The target is a phage ABA sandwich domain-containing protein from Brevibacillus.

Target sequence: MTEQQIIETLATKVMGWEKRDLQELDYWYHDGKVICRRGNWNPLQNKADAWMIVKKLEQEFDAVCLMKEGEEWRFYVGRYDADEYEATAPTAQEAICNVAIKAVEATE

Starting nanobody binder, numbered sequentially: QVQLVESGGGLVQPGGRLRLSCAASGFTLPPFRMQWYRQSPGTERELVAAIAIKSGKTDYGDSVKGRFTISRDNAKTTVYLEMNSLKPEDTATYYCSAVYGFQQYWGRGTQVTVSS

Structure prediction before any mutation:
């Protein structure tokens, strides 16, 4: 997947956001509200954006944990008596996003 | 009240073996994942082995693959690290860790020294 495909999947499949173009400006939209300009949200690079994914995953999983392991980060999510997903990456944001993609792909 | 207690560390010759144990208490359900990390002075803590408690899936650091084995007891309250073919570079403090809910918990560590 390209970086843009990952961001779009996370916005739509994890966050539940919709694309909306208003007056030729591009937005993410959810529950009757504009969330942000589509170019201003990048959880692969921005920690605050990635943390929005963490908080969403906390609503769906029984365990959510970010761990620093030497020079890499590990992110783990799990449901009791069900599925679990994990990934390592050079940054916390990448580990978070990689796990969220795995979780979404497993439900398809 | 959550506790992880390591045991089984000690001094051993190169080529030797040790078995570490980590007893978990204070959890109302088994942890989702338990791990062994190790750290030598002046280095960062590194993953040695991990086990997903429900599924039994394991993961190992590259330097210990084929020599170390992580396992769990039937009650899922204790994990073990079987350490074979020990080398001087395995000398470290070994820490047990557990993922439960939204936190990672740590034991105090047990020392393993591999020396002739």
């Amino acid at each position: 997947m390209t970086e843009q495909q990952i961001i779009e999947t996370l916005a739509t499949k994890v966050m539940g956001w919709e694309k909306r173009d208003l007056q030729e400006l591009d937005y993410w939209y959810h529950d009757g509200k504009v969330i942000c300009r589509r170019g201003n949200w990048n959880p692969l690079q921005n920690k605050a954006d990635a943390w929005m994914i963490v908080k969403k995953l906390e609503q769906e999983f029984d365990a959510v944990c970010l761990m620093k392991e030497g020079e890499e980060w590990r992110f783990y999510v799990g449901r009791y008596d069900a599925d679990e997903y994990e990934a390592t990456a050079p940054t916390a944001q990448e580990a978070i996003c990689n796990v969220a993609i795995k979780a979404v792909e497993a439900t398809e | 009240q959550v506790q992880l207690v390591e045991s089984g560390g000690g001094l051993v010759q190169p080529g030797g073996r040790l078995r570490l144990s980590c007893a978990a208490s204070g959890f109302t359900l088994p942890p989702f994942r338990m791990q062994w990390y190790r750290q030598s002075p002046g280095t960062e803590r590194e993953l040695v082995a991990a086990i997903a408690i429900k599924s039994g899936k394991t993961d190992y650091g590259d330097s210990v693959k084929g020599r170390f084995t992580i396992s769990r007891d039937n009650a899922k309250t204790t994990v073990y690290l079987e350490m074979n073919s020990l080398k001087p570079e395995d000398t470290a403090t070994y820490y047990c860790s557990a993922v439960y809910g939204f936190q990672q918990y740590w034991g105090r560590g047990t020392q393993v020294t591999v020396s002739s």

Every structure and effect on binding described here is computed, not measured.

## Step 1

Problem: Is the binder's F102→R variant predicted to bind more strongly or weakly than the starting design?

Solution: More weakly, so the start remains the running best. F102 rests against target E58, A63 and V64. The arginine variant cannot be placed reliably, perhaps because it loses that aromatic packing.

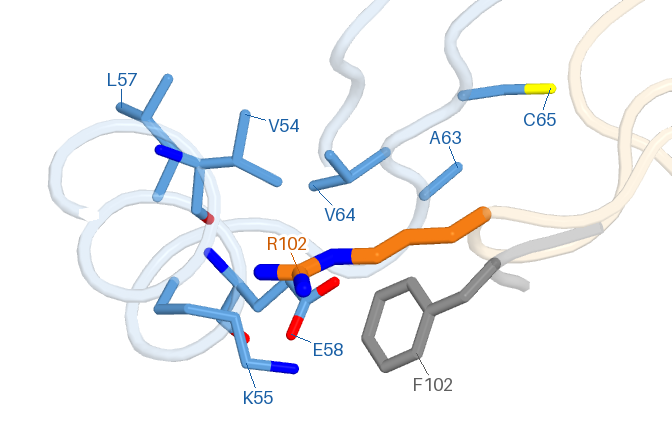
F102→R overlaid on the earlier pose near target E58, A63 and V64 (old side chain gray, new orange, target blue). In every panel, a dashed line is a polar contact in that particular model; the discussion ignores those that don't recur across predictions.

## Step 2

Problem: Do A52→F and V99→I make the modelled association less stable?

Solution: No, it becomes more stable, and both substitutions are kept. A52 only grazes target E84, whereas F52 lies against Y76, E84 and E86. I99 retains valine's contacts with target C65, M67 and Y76. Fuller packing probably helps, though neither substitution is tested alone.

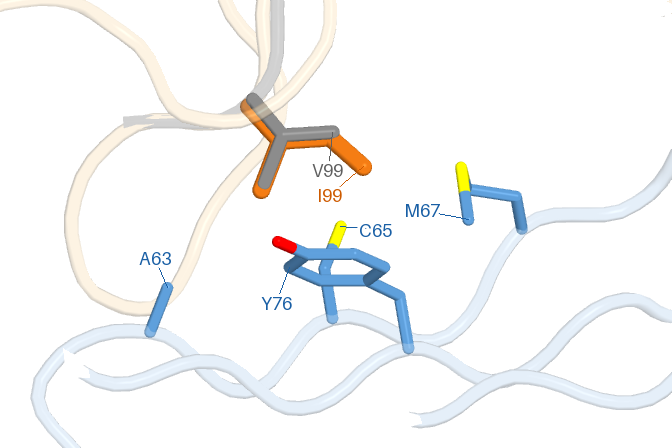
V99→I beside target C65, M67 and Y76.

## Step 3

Problem: What happens to predicted binding with F32→L, Y100→F and G101→L?

Solution: It falls sharply, and none is kept. F32 nestles among target D62, A63, Y76, G78, R79 and Y80, Y100 skims Y80, and G101 forms a backbone hydrogen bond with V64. No dependable pose emerges, but leucine may underfill the F32 site or crowd the glycine's backbone pairing.

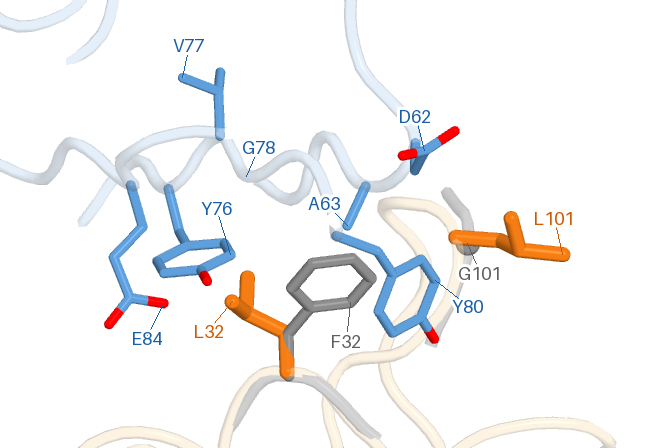
F32→L and G101→L overlaid near target D62, A63, Y76 and Y80.

## Step 4

Problem: With R33→L, K54→N and F102→R, is the binder predicted to be stronger or weaker than the running best?

Solution: Stronger, and all three carry forward. L33 gives up salt bridges to target E69 and E86, but removes a positive charge near R74 and packs against M67 and Y76. K54 hydrogen-bonds to the target backbone at Y80 and A82; N54 does so at R79, D81 and A82 and also engages E84. R102, unfavorable alone earlier, now forms a salt bridge with target E58, though its own contribution is unknown.

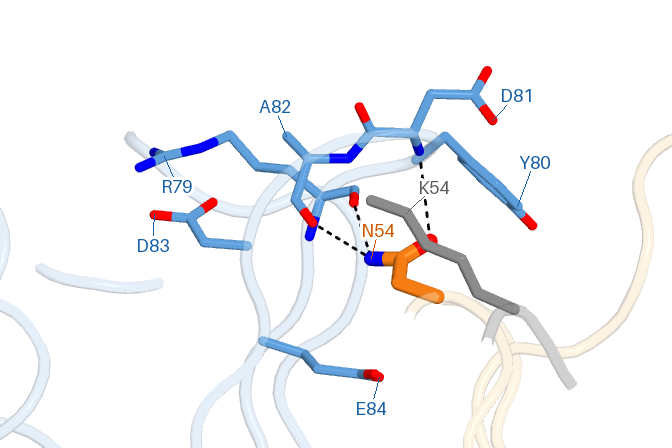
K54→N beside target R79 through E84.

## Step 5

Problem: Do I53→M, S55→D and R102→G destabilize the predicted complex?

Solution: Yes, greatly, so the running best stands. There, I53 touches target Y80, the S55 backbone bonds to E84, and R102 pairs with E58. The variant's placement is uncertain, but glycine cannot form that salt bridge, and aspartate may repel target E84.

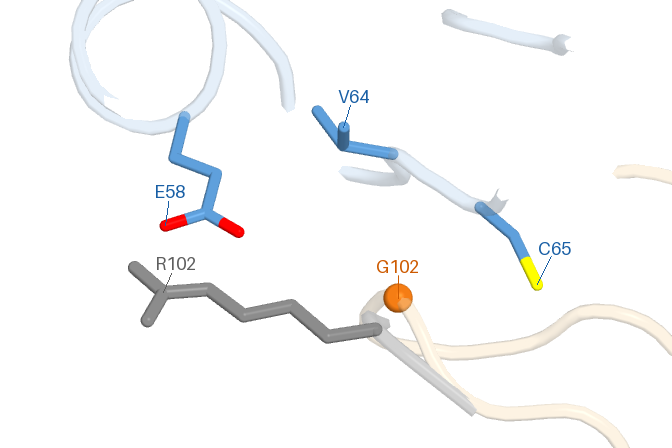
R102→G overlaid near target E58, V64 and C65.

## Step 6

Problem: How does predicted binding respond to L29→I and F32→L?

Solution: It drops steeply, and both are discarded. L29 and F32 both lean on target Y80, with F32 reaching across the neighboring strands. The variant has no reliable pose, suggesting that hydrophobicity alone is insufficient here and shape matters.

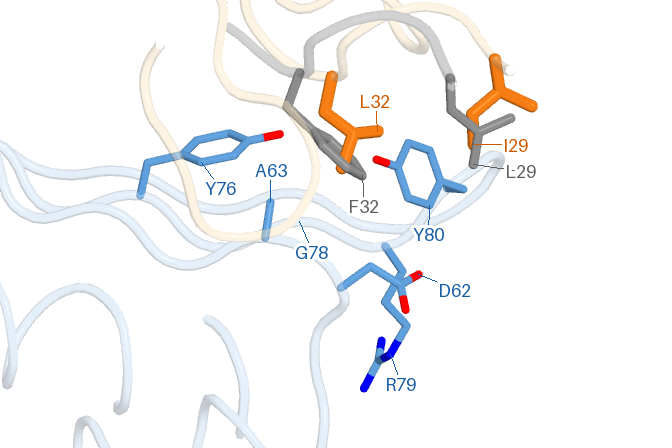
L29→I and F32→L near target A63, Y76 and Y80.

## Step 7

Problem: Is the L29→G variant a stronger or weaker predicted binder than the running best?

Solution: Much weaker, so L29 stays. Glycine removes the side chain that meets target Y80 and may also loosen the binder's CDR1 loop. The model offers no clear arrangement to distinguish these effects.

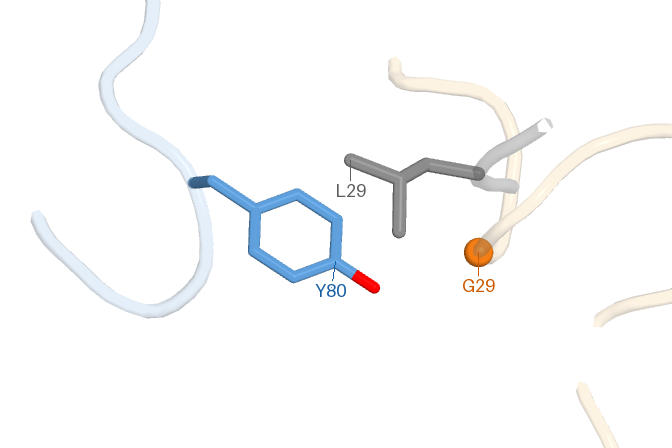
L29→G beside target Y80.

## Step 8

Problem: Do P31→A, I53→L and Q103→E make the computed association less stable?

Solution: No, it gains stability, and all three are retained. Position 31 still lacks a lasting contact, 53 still meets target Y80, and 103 still brushes target C65. Binder Y37 and N54 even lose hydrogen bonds, so the contacts do not explain the gain.

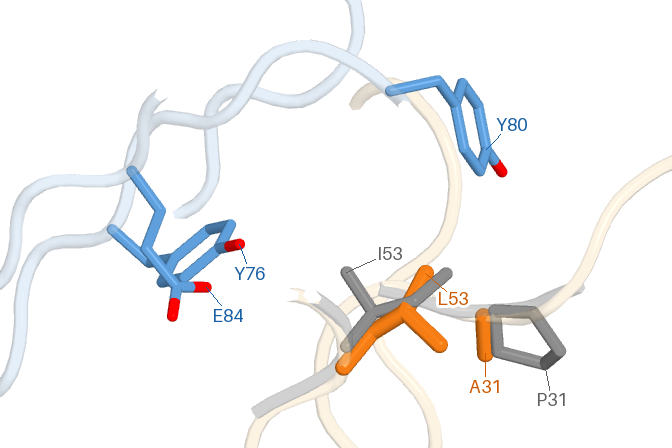
P31→A and I53→L with target Y76, Y80 and E84.

## Step 9

Problem: What happens to predicted binding with F32→L, L33→W and Y100→R?

Solution: It decreases greatly, and none is adopted. F32's broad packing is at stake, along with L33's contact with target M67 and Y100's light touch on Y80. With the new geometry unresolved, the lost ring at 32 and added bulk at 33 are only plausible causes.

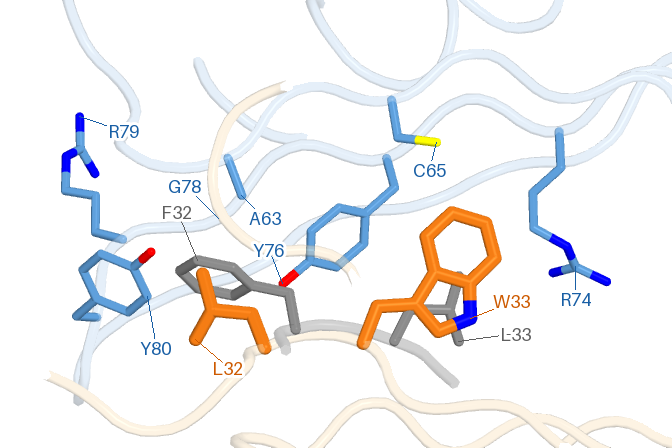
F32→L and L33→W near target R74, Y76 and Y80.

## Step 10

Problem: Do L29→P and F52→Q give a stronger or weaker predicted binder?

Solution: A far weaker one, so the running best holds. L29 packs against target Y80, and F52 against Y76, E84 and E86. The new contacts are uncertain, but proline may distort CDR1, and glutamine lacks the ring's flat surface.

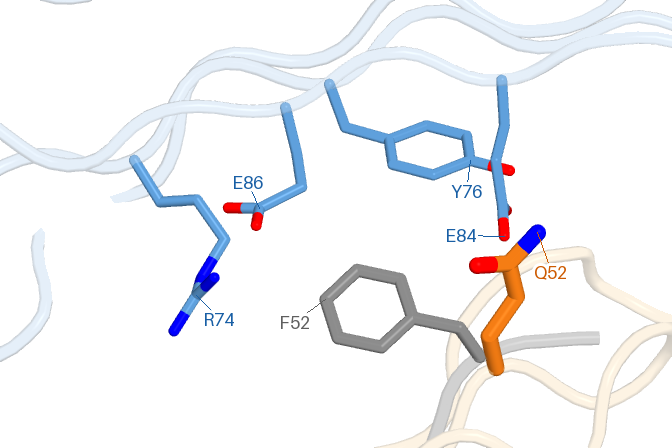
F52→Q overlaid near target Y76, E84 and E86.

## Step 11

Problem: Does R102→Y make the modelled association less stable?

Solution: No, it becomes more stable, and Y102 is kept. In the running best, R102 hydrogen-bonds to the target backbone at E58, F61 and D62 and touches E58 and V64. Tyrosine keeps all but the D62 bond and adds packing against A63. A ring tipped with a hydroxyl seems to suit this mix of nonpolar surface and exposed backbone.

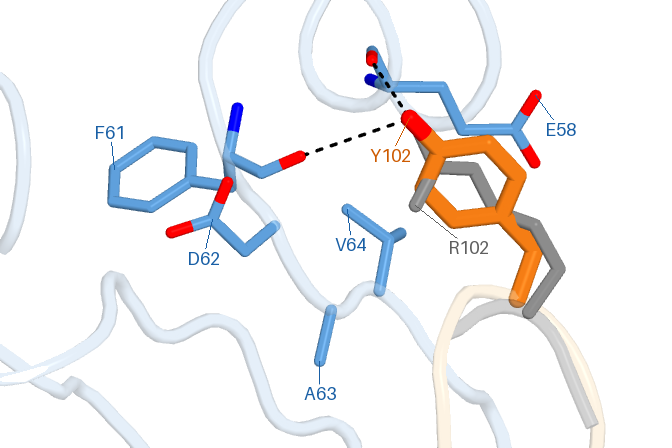
R102→Y beside target E58, F61, A63 and V64.

## Step 12

Problem: What do L29→I and Q104→Y do to predicted binding?

Solution: They reduce it sharply and are dropped. L29 contacts target Y80 and Q104 contacts M67, but the variant finds no convincing placement. Isoleucine's branching near the backbone or tyrosine's bulk could be responsible.

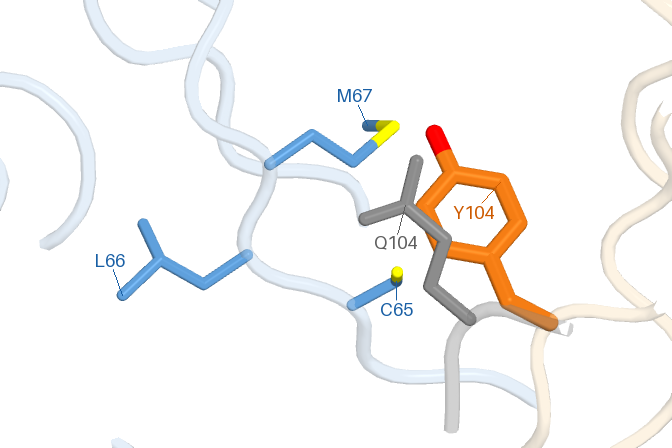
Q104→Y near target C65, L66 and M67.

## Step 13

Problem: With P30→F, N54→E and Y102→M, is binding predicted to be stronger or weaker?

Solution: Much weaker, and none carries forward. The P30 backbone bonds to target Y80, while N54 and Y102 both bond to the target backbone. No trustworthy pose results, but methionine lacks tyrosine's hydroxyl, and glutamate may be repelled by target D81 and E84.

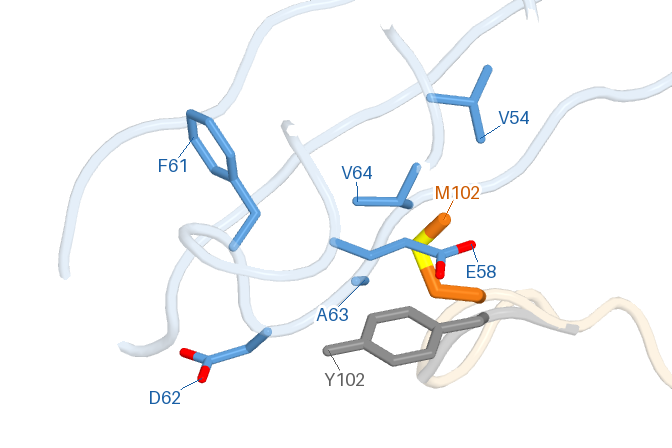
Y102→M overlaid near target E58, F61 and V64.

## Step 14

Problem: Do F32→T, F52→G and E103→T destabilize the predicted complex?

Solution: Yes, severely, so the running best is unchanged. E103 only skims target V64 and C65, whereas F32 and F52 both press against Y76 and its surroundings. Losing both rings is the likelier cause, although the variant's orientation is unresolved.

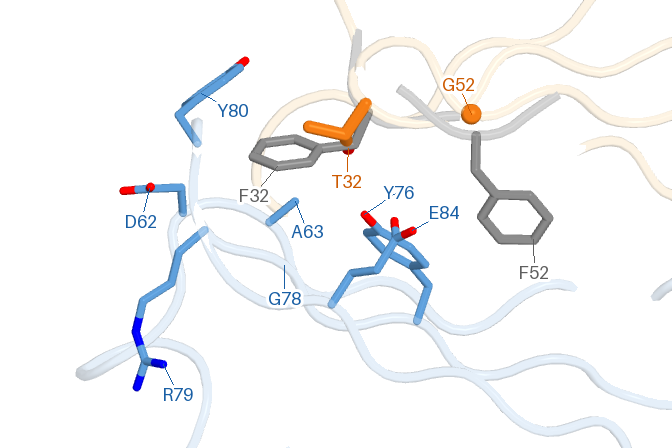
F32→T and F52→G overlaid near target Y76, Y80 and E84.

## Step 15

Problem: What happens to predicted binding with L33→F?

Solution: It falls greatly, so L33 stays. F33 keeps the contact with target M67 and adds R74, and binder Y37 gains a hydrogen bond to target E69. However, binder Q35 loses its bond to E69, and Y102 its bond to the target F61 backbone. The larger ring may nudge the interface out of alignment.

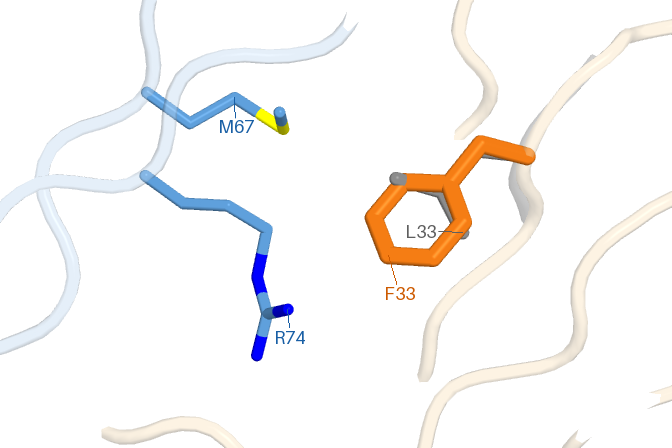
L33→F beside target M67 and R74.

## Step 16

Problem: Do N54→V, I99→F and G101→D give a stronger or weaker predicted binder?

Solution: A much weaker one, with no settled pose, and all are rejected. Valine's side chain cannot replace N54's hydrogen bonds to target R79 and A82. Phenylalanine may crowd target C65 and M67, where I99 sits, and aspartate may disturb G101's pairing with target V64.

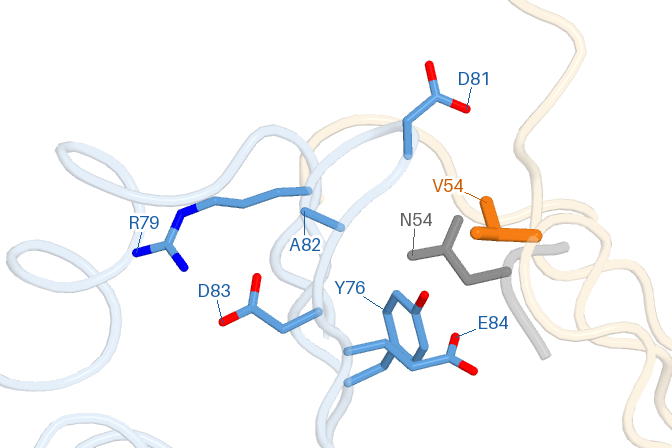
N54→V overlaid near target R79, A82 and E84.

## Step 17

Problem: Do F32→Y, N54→G and Y102→F make the computed association less stable?

Solution: Yes, far less, and none is kept. The substitutions add a hydroxyl to F32's snug site beside target Y76 and Y80, and strip hydrogen-bonding groups from N54 and Y102, which engage the target backbone. Any could matter, as the variant cannot be positioned with confidence.

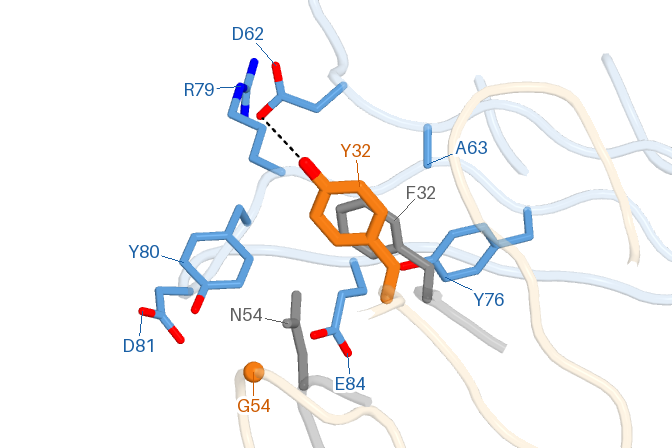
F32→Y and N54→G near target Y76, R79, Y80 and E84.

## Step 18

Problem: How does predicted binding respond to L29→R, P30→V and F52→E?

Solution: It decreases steeply, and the running best stands. L29 and P30 both engage target Y80, while F52 covers Y76, E84 and E86. The new arrangement is unclear, but glutamate beside those acidic residues probably adds repulsion to lost packing.

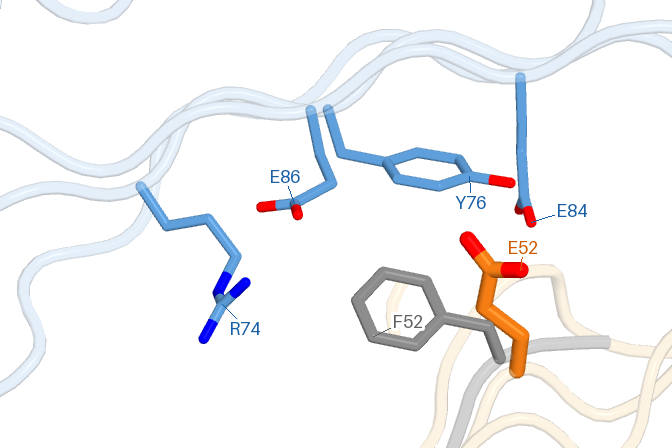
F52→E overlaid near target Y76, E84 and E86.

## What the predictions favor

The overall best is the design from step 11: QVQLVESGGGLVQPGGRLRLSCAASGFTLPAFLMQWYRQSPGTERELVAAIFLNSGKTDYGDSVKGRFTISRDNAKTTVYLEMNSLKPEDTATYYCSAIYGYEQYWGRGTQVTVSS

It carries P31→A, R33→L, A52→F, I53→L, K54→N, V99→I, F102→Y and Q103→E, and is predicted to bind far better than the start.

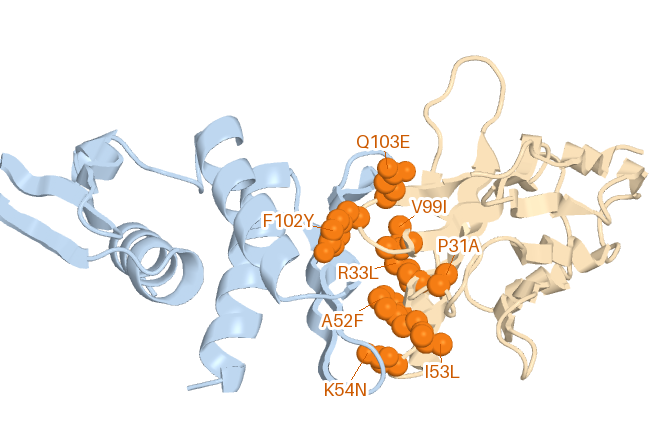
The final complex, with the target pale blue, the binder pale orange and substituted side chains as orange spheres.

The predictions favor closely fitted hydrophobic side chains on the binder: L29 and L53 against target Y80, F32 and F52 around Y76, and L33 and I99 against M67. They also favor groups that hydrogen-bond to the target backbone, as N54, G101 and Y102 do. Around these, binder E44, K57 and D59 form salt bridges with target K68, E86 and R74, respectively, though no step tests them.

Single substitutions give the clearest guidance: leucine over glycine at binder position 29, leucine over phenylalanine at 33, and an aromatic ring over arginine at 102. Combined substitutions argue, less directly, against replacing F32 or F52, enlarging G101, or placing acidic side chains at 52, 54 or 55, near target E84.